A patch of helical surface poses a mixed chemical problem for a binder. Its hydrocarbon groups can be covered to escape water, but any charged or polar group covered along with them gives up its hydration and needs a partner in return. The patch in this case belonged to a MarR family DNA-binding transcriptional regulator from Propionispira, and the binder was a nanobody. All structures and binding effects were computed in silico, with a model judging each interface, and none was measured.

Target sequence, possibly one domain of the protein: MHQLYQTTRAISKNLNYLLGEYGIFSSEWTILKMIKEKGNMSQVALSSYLNIEPAAISKSLVKLEKKGFIERKVGTDKREKNIYLTAIALEQYPDLIQIVAKHREQTLAALSQSQQQELIALLKTMYANTLAK

Starting nanobody: QVQLQESGGGLVQPGGSLRLSCAASGRTSNIAAMSWFRQAPGKEREFVATALTSSSSTFYADSVQGRFTVSRDNAKNTVYLQMNSLKPEDTAVYYCAILIELNPYNLELYWGQGTQVTVSS

Predicted complex (target, then binder):
């Protein structure tokens, strides 16, 4: 367990450093990527899809909005605001995705495809055990 | 909705064998894993074995390693637990559980009702 916590913390810290040039954290990147790939989404949909607590999503969205990366607009349901990427975010996205891709490649270096698949299997088994409560 | 039906439990003598099965029905797309858990009287539920869908990987608790074998029939969405060299300590309600991947960020675990296994002389 100790090694797992240290590894995830180190991965996040290193990615935060690389993304720092663009003024965003790895958790904020996850939101940008989701909106880019899935299209505009409400805050509720983001929280549900990412399995992240509403307060944490709200805090990240406020920061991203202040930085000019997202905006909120009323969607087809007037009671619900959807989250959109700004022109600035869309312009920077190709650089961001490249940084993340290189970081992922280096993090997984020396692991074969079969080792990566086994790692996923082990993690899913651990995840199921946490849900078995 | 997903429904799980365990079968194959019963009473057996020490050293005996039983084969449990669990059939999944309903919304069974994107099953990531099929697992067995057990709960003895007065104890917490514990992991027994798991079979992954996307690979031939299987995992076992130390207490059953070498005695129990988990396997799947993908066509029937059914998981089996072959239990050999049974001991009184294996007495428990055995639960089938399936891990369904709703999306890459959200996995859910669904439970069967359990089947009783009793090992006594």
């Amino acid at each position: 367990m100790h090694q797992l916590y240290q590894t995830t913390r180190a991965i996040s810290k290193n990615l935060n450093y690389l993304l720092g040039e663009y003024g965003i954290f790895s958790s904020e990147w996850t939101i940008l990527k989701m909106i880019k790939e899935k299209g505009n989404m409400s805050q509720v949909a983001l929280s549900s899809y990412l399995n992240i607590e509403p307060a944490a999503i709200s805090k990240s969205l406020v920061k991203l909005e202040k930085k000019g990366f997202i905006e909120r607009k009323v969607g087809t349901d007037k009671r619900e605001k959807n989250i959109y990427l700004t022109a600035i975010a869309l312009e920077q996205y190709p650089d961001l995705i490249q940084i993340v891709a290189k970081h992922r490649e280096q993090t997984l270096a020396a692991l074969s495809q079969s080792q990566q698949q086994e790692l996923i299997a082990l993690l899913k088994t651990m995840y199921a055990n946490t849900l078995a409560k | 909705q997903v429904q799980l039906q365990e079968s194959g439990g019963g009473l057996v003598q020490p050293g005996g064998s039983l084969r449990l099965s669990c059939a999944a029905s309903g919304r069974t797309s994107n099953i990531a894993a099929m697992s067995w858990f057990r709960q003895a009287p007065g104890k917490e539920r514990e992991f027994v074995a798991t079979a992954l869908t996307s690979s031939s990987s299987t995992f076992y608790a130390d207490s059953v390693q070498g005695r129990f074998t988990v396997s799947r029939d993908n066509a029937k969405n059914t998981v089996y637990l072959q239990m050999n060299s049974l001991k009184p300590e294996d007495t428990a309600v055995y639960y089938c559980a399936i891990l369904i991947e709703l999306n890459p960020y959200n996995l859910e675990l669904y439970w069967g009702q359990g089947t009783q296994v009793t090992v006594s002389s």

Residues are numbered sequentially along each chain, without an antibody numbering scheme. In the starting model, the nanobody's CDR3 loop reached target residues Thr30, Met34 and Ser48 to Asn51. It also lay along the target's C-terminal helix, between Lys124 and Ala132, and CDR2 and the framework met that helix as well. Each variant was made from the best design so far, called the parent sequence, and compared with it.

The first variant, L107E+L109A, gave a large predicted loss. In CDR3 of the parent sequence, Leu107 had rested against target Lys124 and Tyr127, and Leu109 against target Leu131 and Ala132. After the edits, the model could not place the nanobody with confidence. Putting a charge in place of one leucine and shortening the other plausibly stripped nonpolar cover from the helix, although the two effects could not be separated.

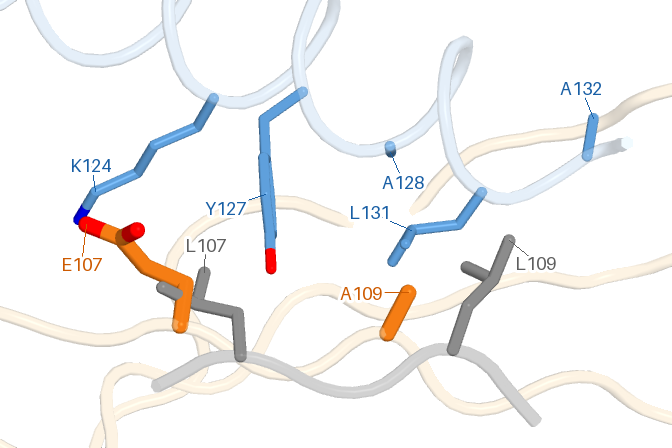
L107E+L109A near target Lys124, Tyr127, Ala128, Leu131 and Ala132, with old side chains in gray, new ones in orange and target residues in blue. Throughout, dashed lines are the polar contacts of just the one model drawn; the text goes by what most predictions agree on, which may be fewer bonds.

L99H also produced a large predicted loss. Binder Leu99, in CDR3, had packed against target Ala128, whereas the histidine variant had no reliable binding geometry. Alanine offers only a methyl group, so the polar nitrogens of an imidazole ring may have found little to pair with.

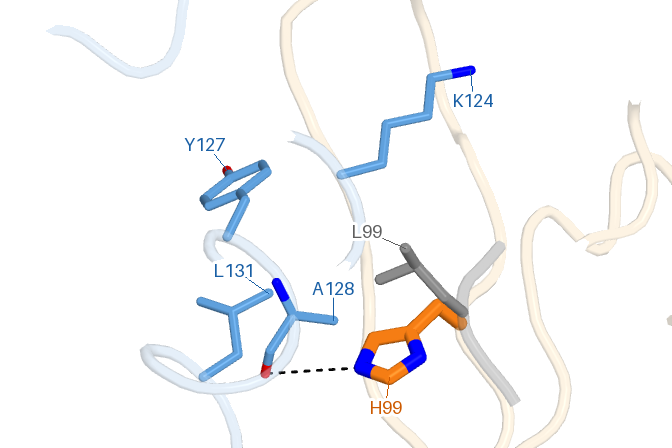
L99H beside target Lys124, Tyr127, Ala128 and Leu131.

With E101M, predicted binding suffered a large loss. Glu101 of CDR3 had formed a salt bridge with target Lys124, and with methionine there the docking became uncertain. Methionine has comparable reach but no negative charge, which suggested that the lysine's ammonium group needed a polar partner at this spot.

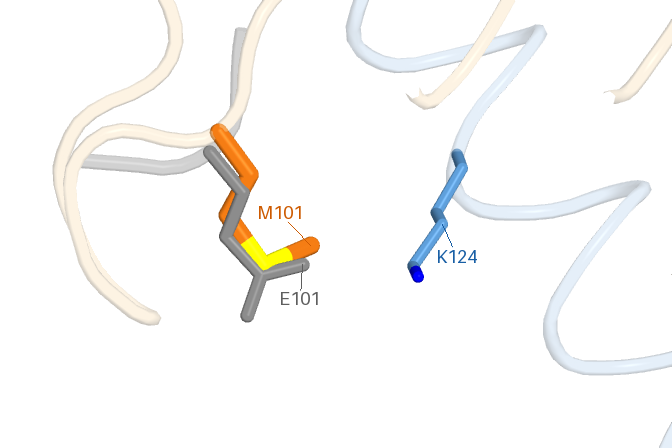
E101M next to target Lys124.

L99Y returned to position 99, and the predicted loss was large. Leucine's contact with target Ala128 gave way to a complex too uncertain to interpret. Tyrosine and histidine both bring a rigid, flat ring with a polar group, so the two results together pointed to a space better suited to a branched aliphatic side chain.

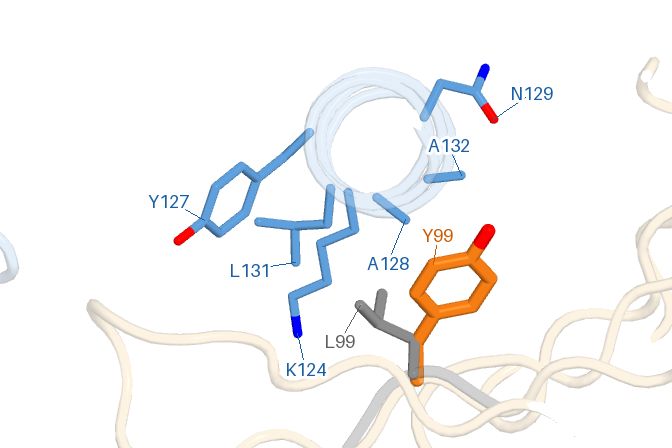
L99Y near target Lys124, Tyr127, Ala128, Asn129, Leu131 and Ala132.

A large predicted loss followed N103L. Asn103, in CDR3, had lain against target Tyr49 and hydrogen bonded to its backbone. No dependable arrangement emerged for the leucine variant. Leucine is close to asparagine in size but cannot hydrogen bond through its side chain, so the amide was probably doing work that packing alone could not replace.

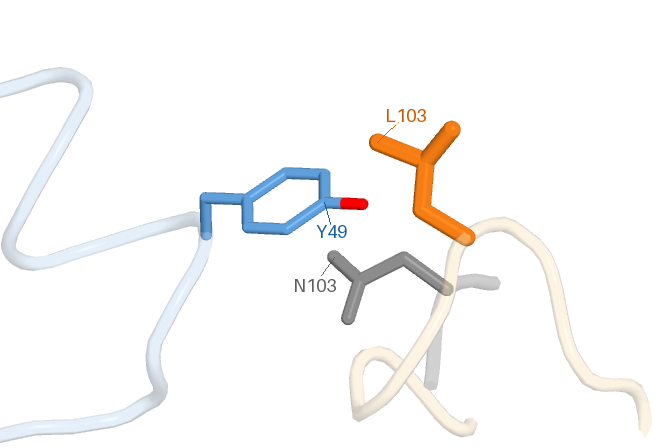
N103L beside target Tyr49, with the variant laid onto the earlier design's pose.

The paired CDR3 edits Y105Q+E108V led to a large loss in predicted binding. Binder Tyr105 had nestled among target Thr30, Met34, Tyr49 and Leu50, while Glu108 had only grazed target Leu131. The variant's position on the target was left unresolved. Losing a broad aromatic ring from largely nonpolar surroundings seemed the likelier cause, but neither edit was tested alone.

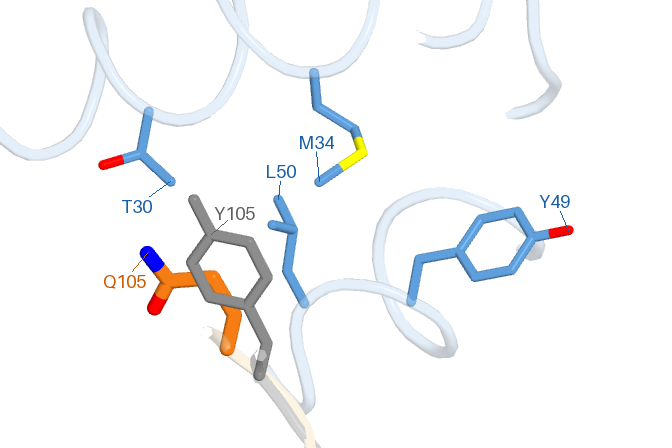
Y105Q among target Thr30, Met34, Tyr49 and Leu50.

For L52R+L109E, the prediction was a large loss. Leu52 in CDR2 had covered target Ala121, and Leu109 in CDR3 had covered target Leu131 and Ala132. With both replaced, the model settled on no trustworthy complex. Each edit brought a charge to a hydrocarbon patch, where shedding water would be costly. Both variants that removed Leu109 had thus fared badly, though each carried a second edit that could have been responsible.

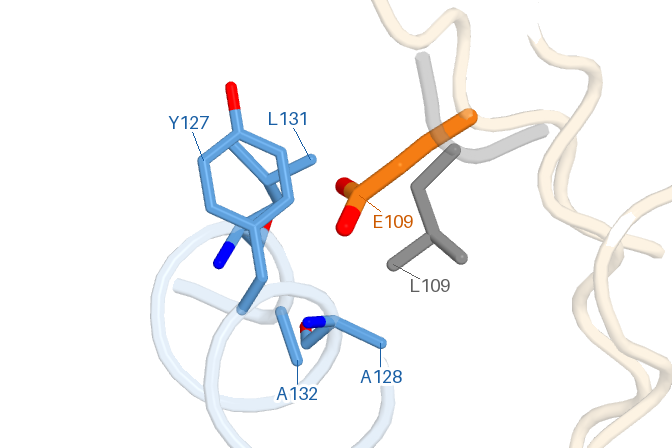
L109E near target Tyr127, Ala128, Leu131 and Ala132, with the variant laid onto the earlier design's pose.

N30G yielded a predicted gain. Position 30 of the nanobody lies in CDR1, and neither asparagine nor glycine there touched the target consistently, so the contacts did not explain the result. Glycine tolerates backbone angles that other residues do not and might have eased the loop's conformation, but that remained conjecture. This variant became the parent sequence.

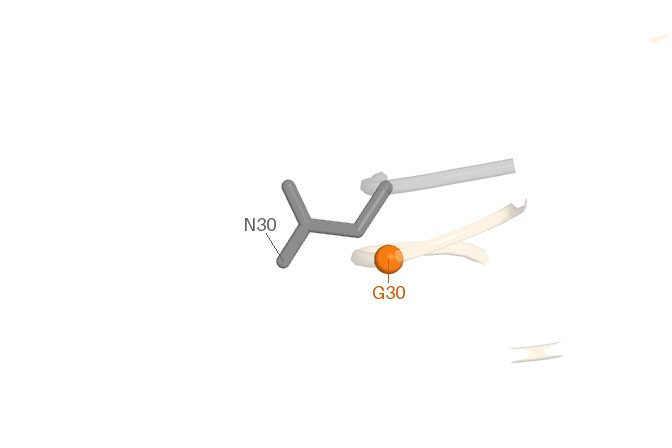
N30G, with no target residue close enough to be drawn.

A33L, made on that background, brought a predicted gain. Ala33 in CDR1 had made no lasting contact, whereas leucine reached target Lys124 and Ala128. Lysine has a stretch of methylene groups beneath its charge, and the longer side chain probably filled unused space against these and the alanine methyl. Elsewhere, binder Phe59 picked up target Thr125, while binder Phe47 lost Thr125 and binder Leu109 lost a contact with Ala128. Leu33 joined Gly30 in the parent sequence.

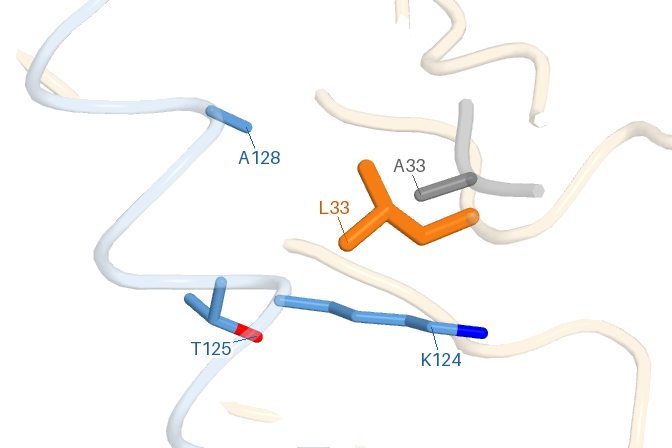
A33L against target Lys124, Thr125 and Ala128.

Next came A32S+S57H, a predicted gain. In CDR1, Ala32 had only brushed target Lys124, and serine now hydrogen bonded to it. In CDR2, Ser57 had hydrogen bonded to target Glu118, and histidine exchanged that bond for packing across Gln117, Glu118 and Ala121. Binder Asn106 also acquired a hydrogen bond to the backbone of target Tyr49. Another polar partner for the lysine and wider coverage of the helix were both plausible benefits, and the credit could not be divided. Both edits were carried forward.

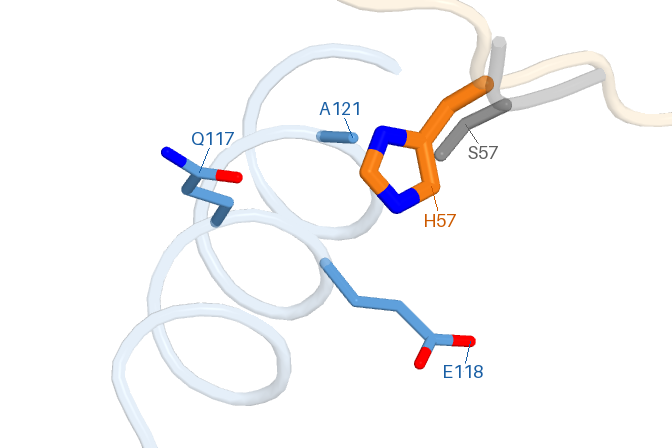
S57H alongside target Gln117, Glu118 and Ala121.

L107T resulted in a large predicted loss. By this stage binder Leu107 packed against target Tyr127, and threonine kept that contact. However, binder Ser32 went from hydrogen bonding with target Lys124 to merely touching it, and binder Asn106 lost its bond to the Tyr49 backbone. A shorter, more polar residue may have supported CDR3 less well, with effects that spread to other parts of the interface.

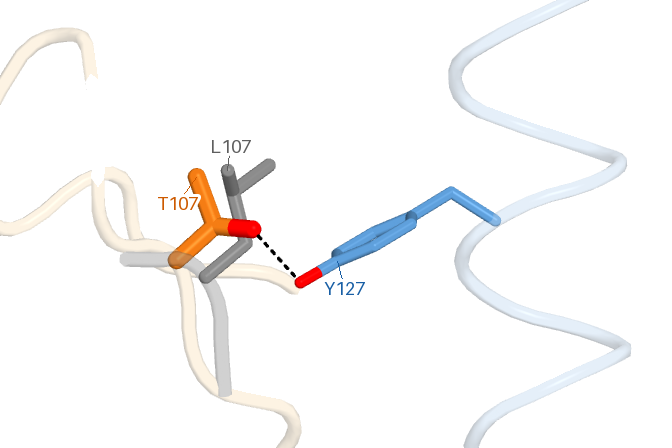
L107T beside target Tyr127.

L33H registered a predicted loss. Where binder Leu33 had packed on target Lys124 and Ala128, histidine packed on Lys124 and Thr125 and hydrogen bonded to the threonine's side chain and backbone. Binder Leu99 gained contact with Lys124 and Ala128, and Leu107 with Lys124. Against this, Ser32 lost its bond to Lys124, and His57 left target Gln117 and Ala121. The new hydrogen bonds apparently did not repay the rearrangement and the cost of taking a polar ring out of water, so Leu33 stayed.

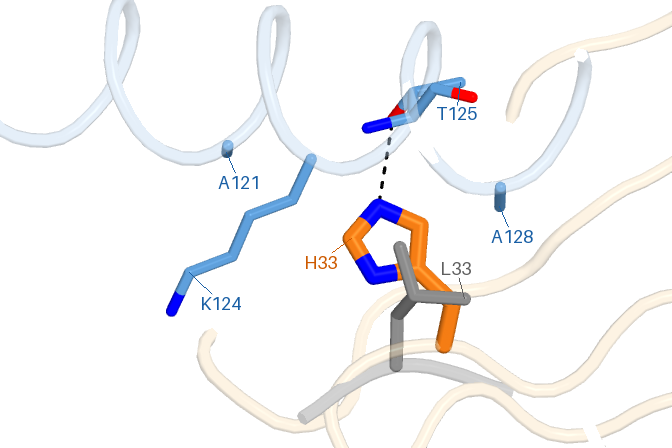
L33H near target Ala121, Lys124, Thr125 and Ala128.

The conservative edit E101Q incurred a predicted loss. Binder Glu101's salt bridge with target Lys124 became a neutral hydrogen bond, and binder Pro104 came into contact with target Tyr49. Glutamine keeps nearly the shape of glutamate, so the missing charge was the likely cause. The earlier methionine variant, although made from a different parent sequence, fitted the same reading: losing the charge was costly, and losing the hydrogen bond too appeared costlier.

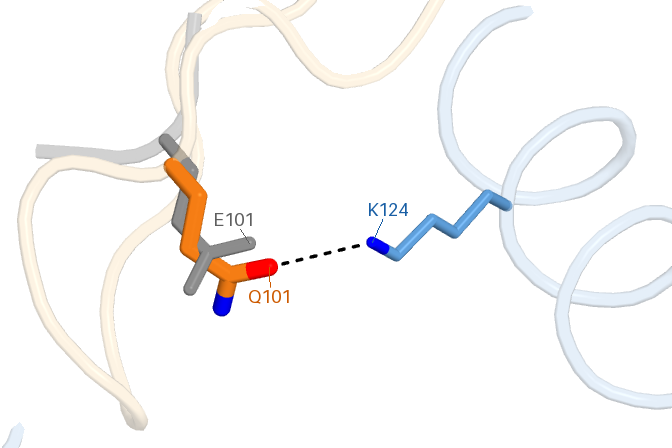
E101Q next to target Lys124.

F59I came out as a predicted loss. Phe59 in CDR2 had spanned target Ala121, Leu122 and Thr125, and isoleucine held Ala121 and Leu122 but no longer reached the threonine. Binder Leu33 also slipped off target Ala128, while His57 gained hydrogen bonds to the backbone of target Ser114 and Glu118. Both side chains are hydrophobic, so the ring's advantage was probably its breadth, which let it bridge successive turns of the helix.

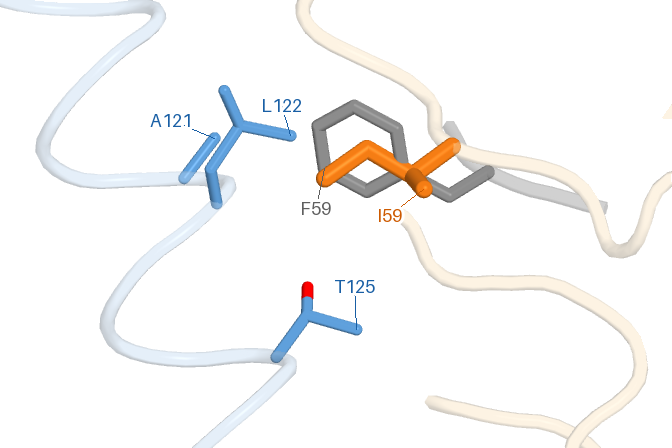
F59I against target Ala121, Leu122 and Thr125.

With L107S, the model predicted a loss. Serine, like leucine, touched target Tyr127. Yet binder Ser32 traded its hydrogen bond to Lys124 for simple packing, Glu101 lost its salt bridge to that lysine, and Asn106 lost its bond to the backbone of target Ser48. As with threonine, a small hydroxyl residue kept the local contact while polar bonds elsewhere gave way, suggesting that leucine helped hold the loop in place. The contacts did not explain why threonine's loss was the larger.

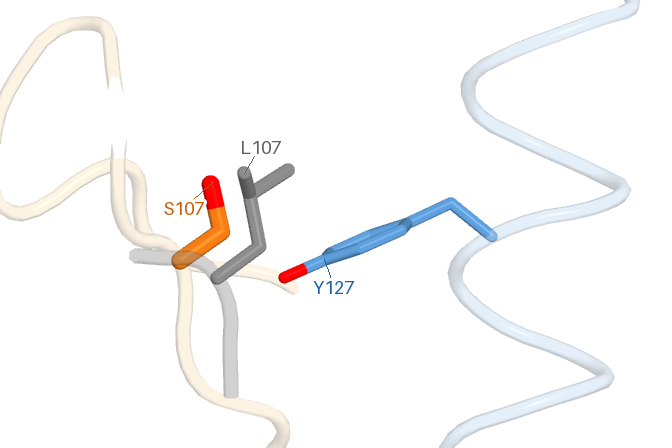
L107S beside target Tyr127.

The best design overall was therefore the one carrying N30G+A32S+A33L+S57H. It showed a large predicted gain over the starting nanobody, and its modelled interface was moderately confident.

Final nanobody: QVQLQESGGGLVQPGGSLRLSCAASGRTSGISLMSWFRQAPGKEREFVATALTSSSHTFYADSVQGRFTVSRDNAKNTVYLQMNSLKPEDTAVYYCAILIELNPYNLELYWGQGTQVTVSS

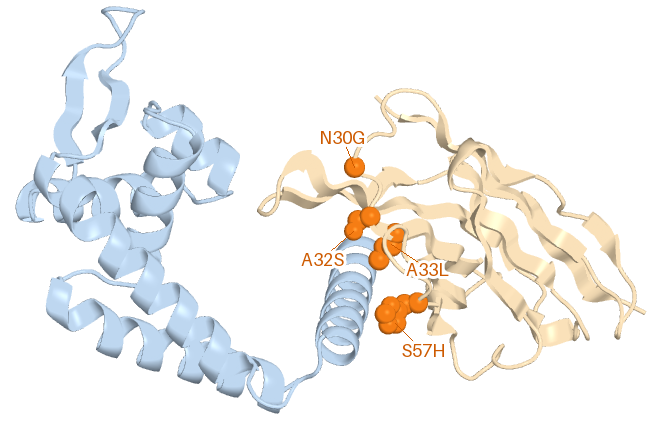
The whole final complex, with the target in pale blue, the binder in pale orange and the side chains that differ from the start as orange spheres.

Taken together, the predictions favored a binder that covered the target's C-terminal helix with nonpolar side chains while giving Lys124 polar partners. On the nanobody, that meant leucine at 33, 99 and 107, a broad aromatic ring at 59 and a negative charge at 101. Leucine at 52 and 109, serine at 32 and histidine at 57 also belonged to the favored design, on evidence from paired edits only. Framework residues Phe37, Phe47 and Trp111 completed the cover but were never varied. Around target Tyr49, the predictions favored the hydrogen-bonding amide of Asn103 and probably the ring of Tyr105, with the untested Asn106 bonding to the nearby backbone. Glycine was preferred to asparagine at binder position 30 for reasons that remained unclear.

The predictions disfavored neutralizing Glu101, putting polar rings at 33 or 99, shrinking Leu107 or Phe59, and probably placing charges against the helix's hydrocarbon patches. The modelled gains came from CDR1 and CDR2 with CDR3 left intact, and new hydrogen bonds were no guarantee of improvement when existing packing was lost along the way.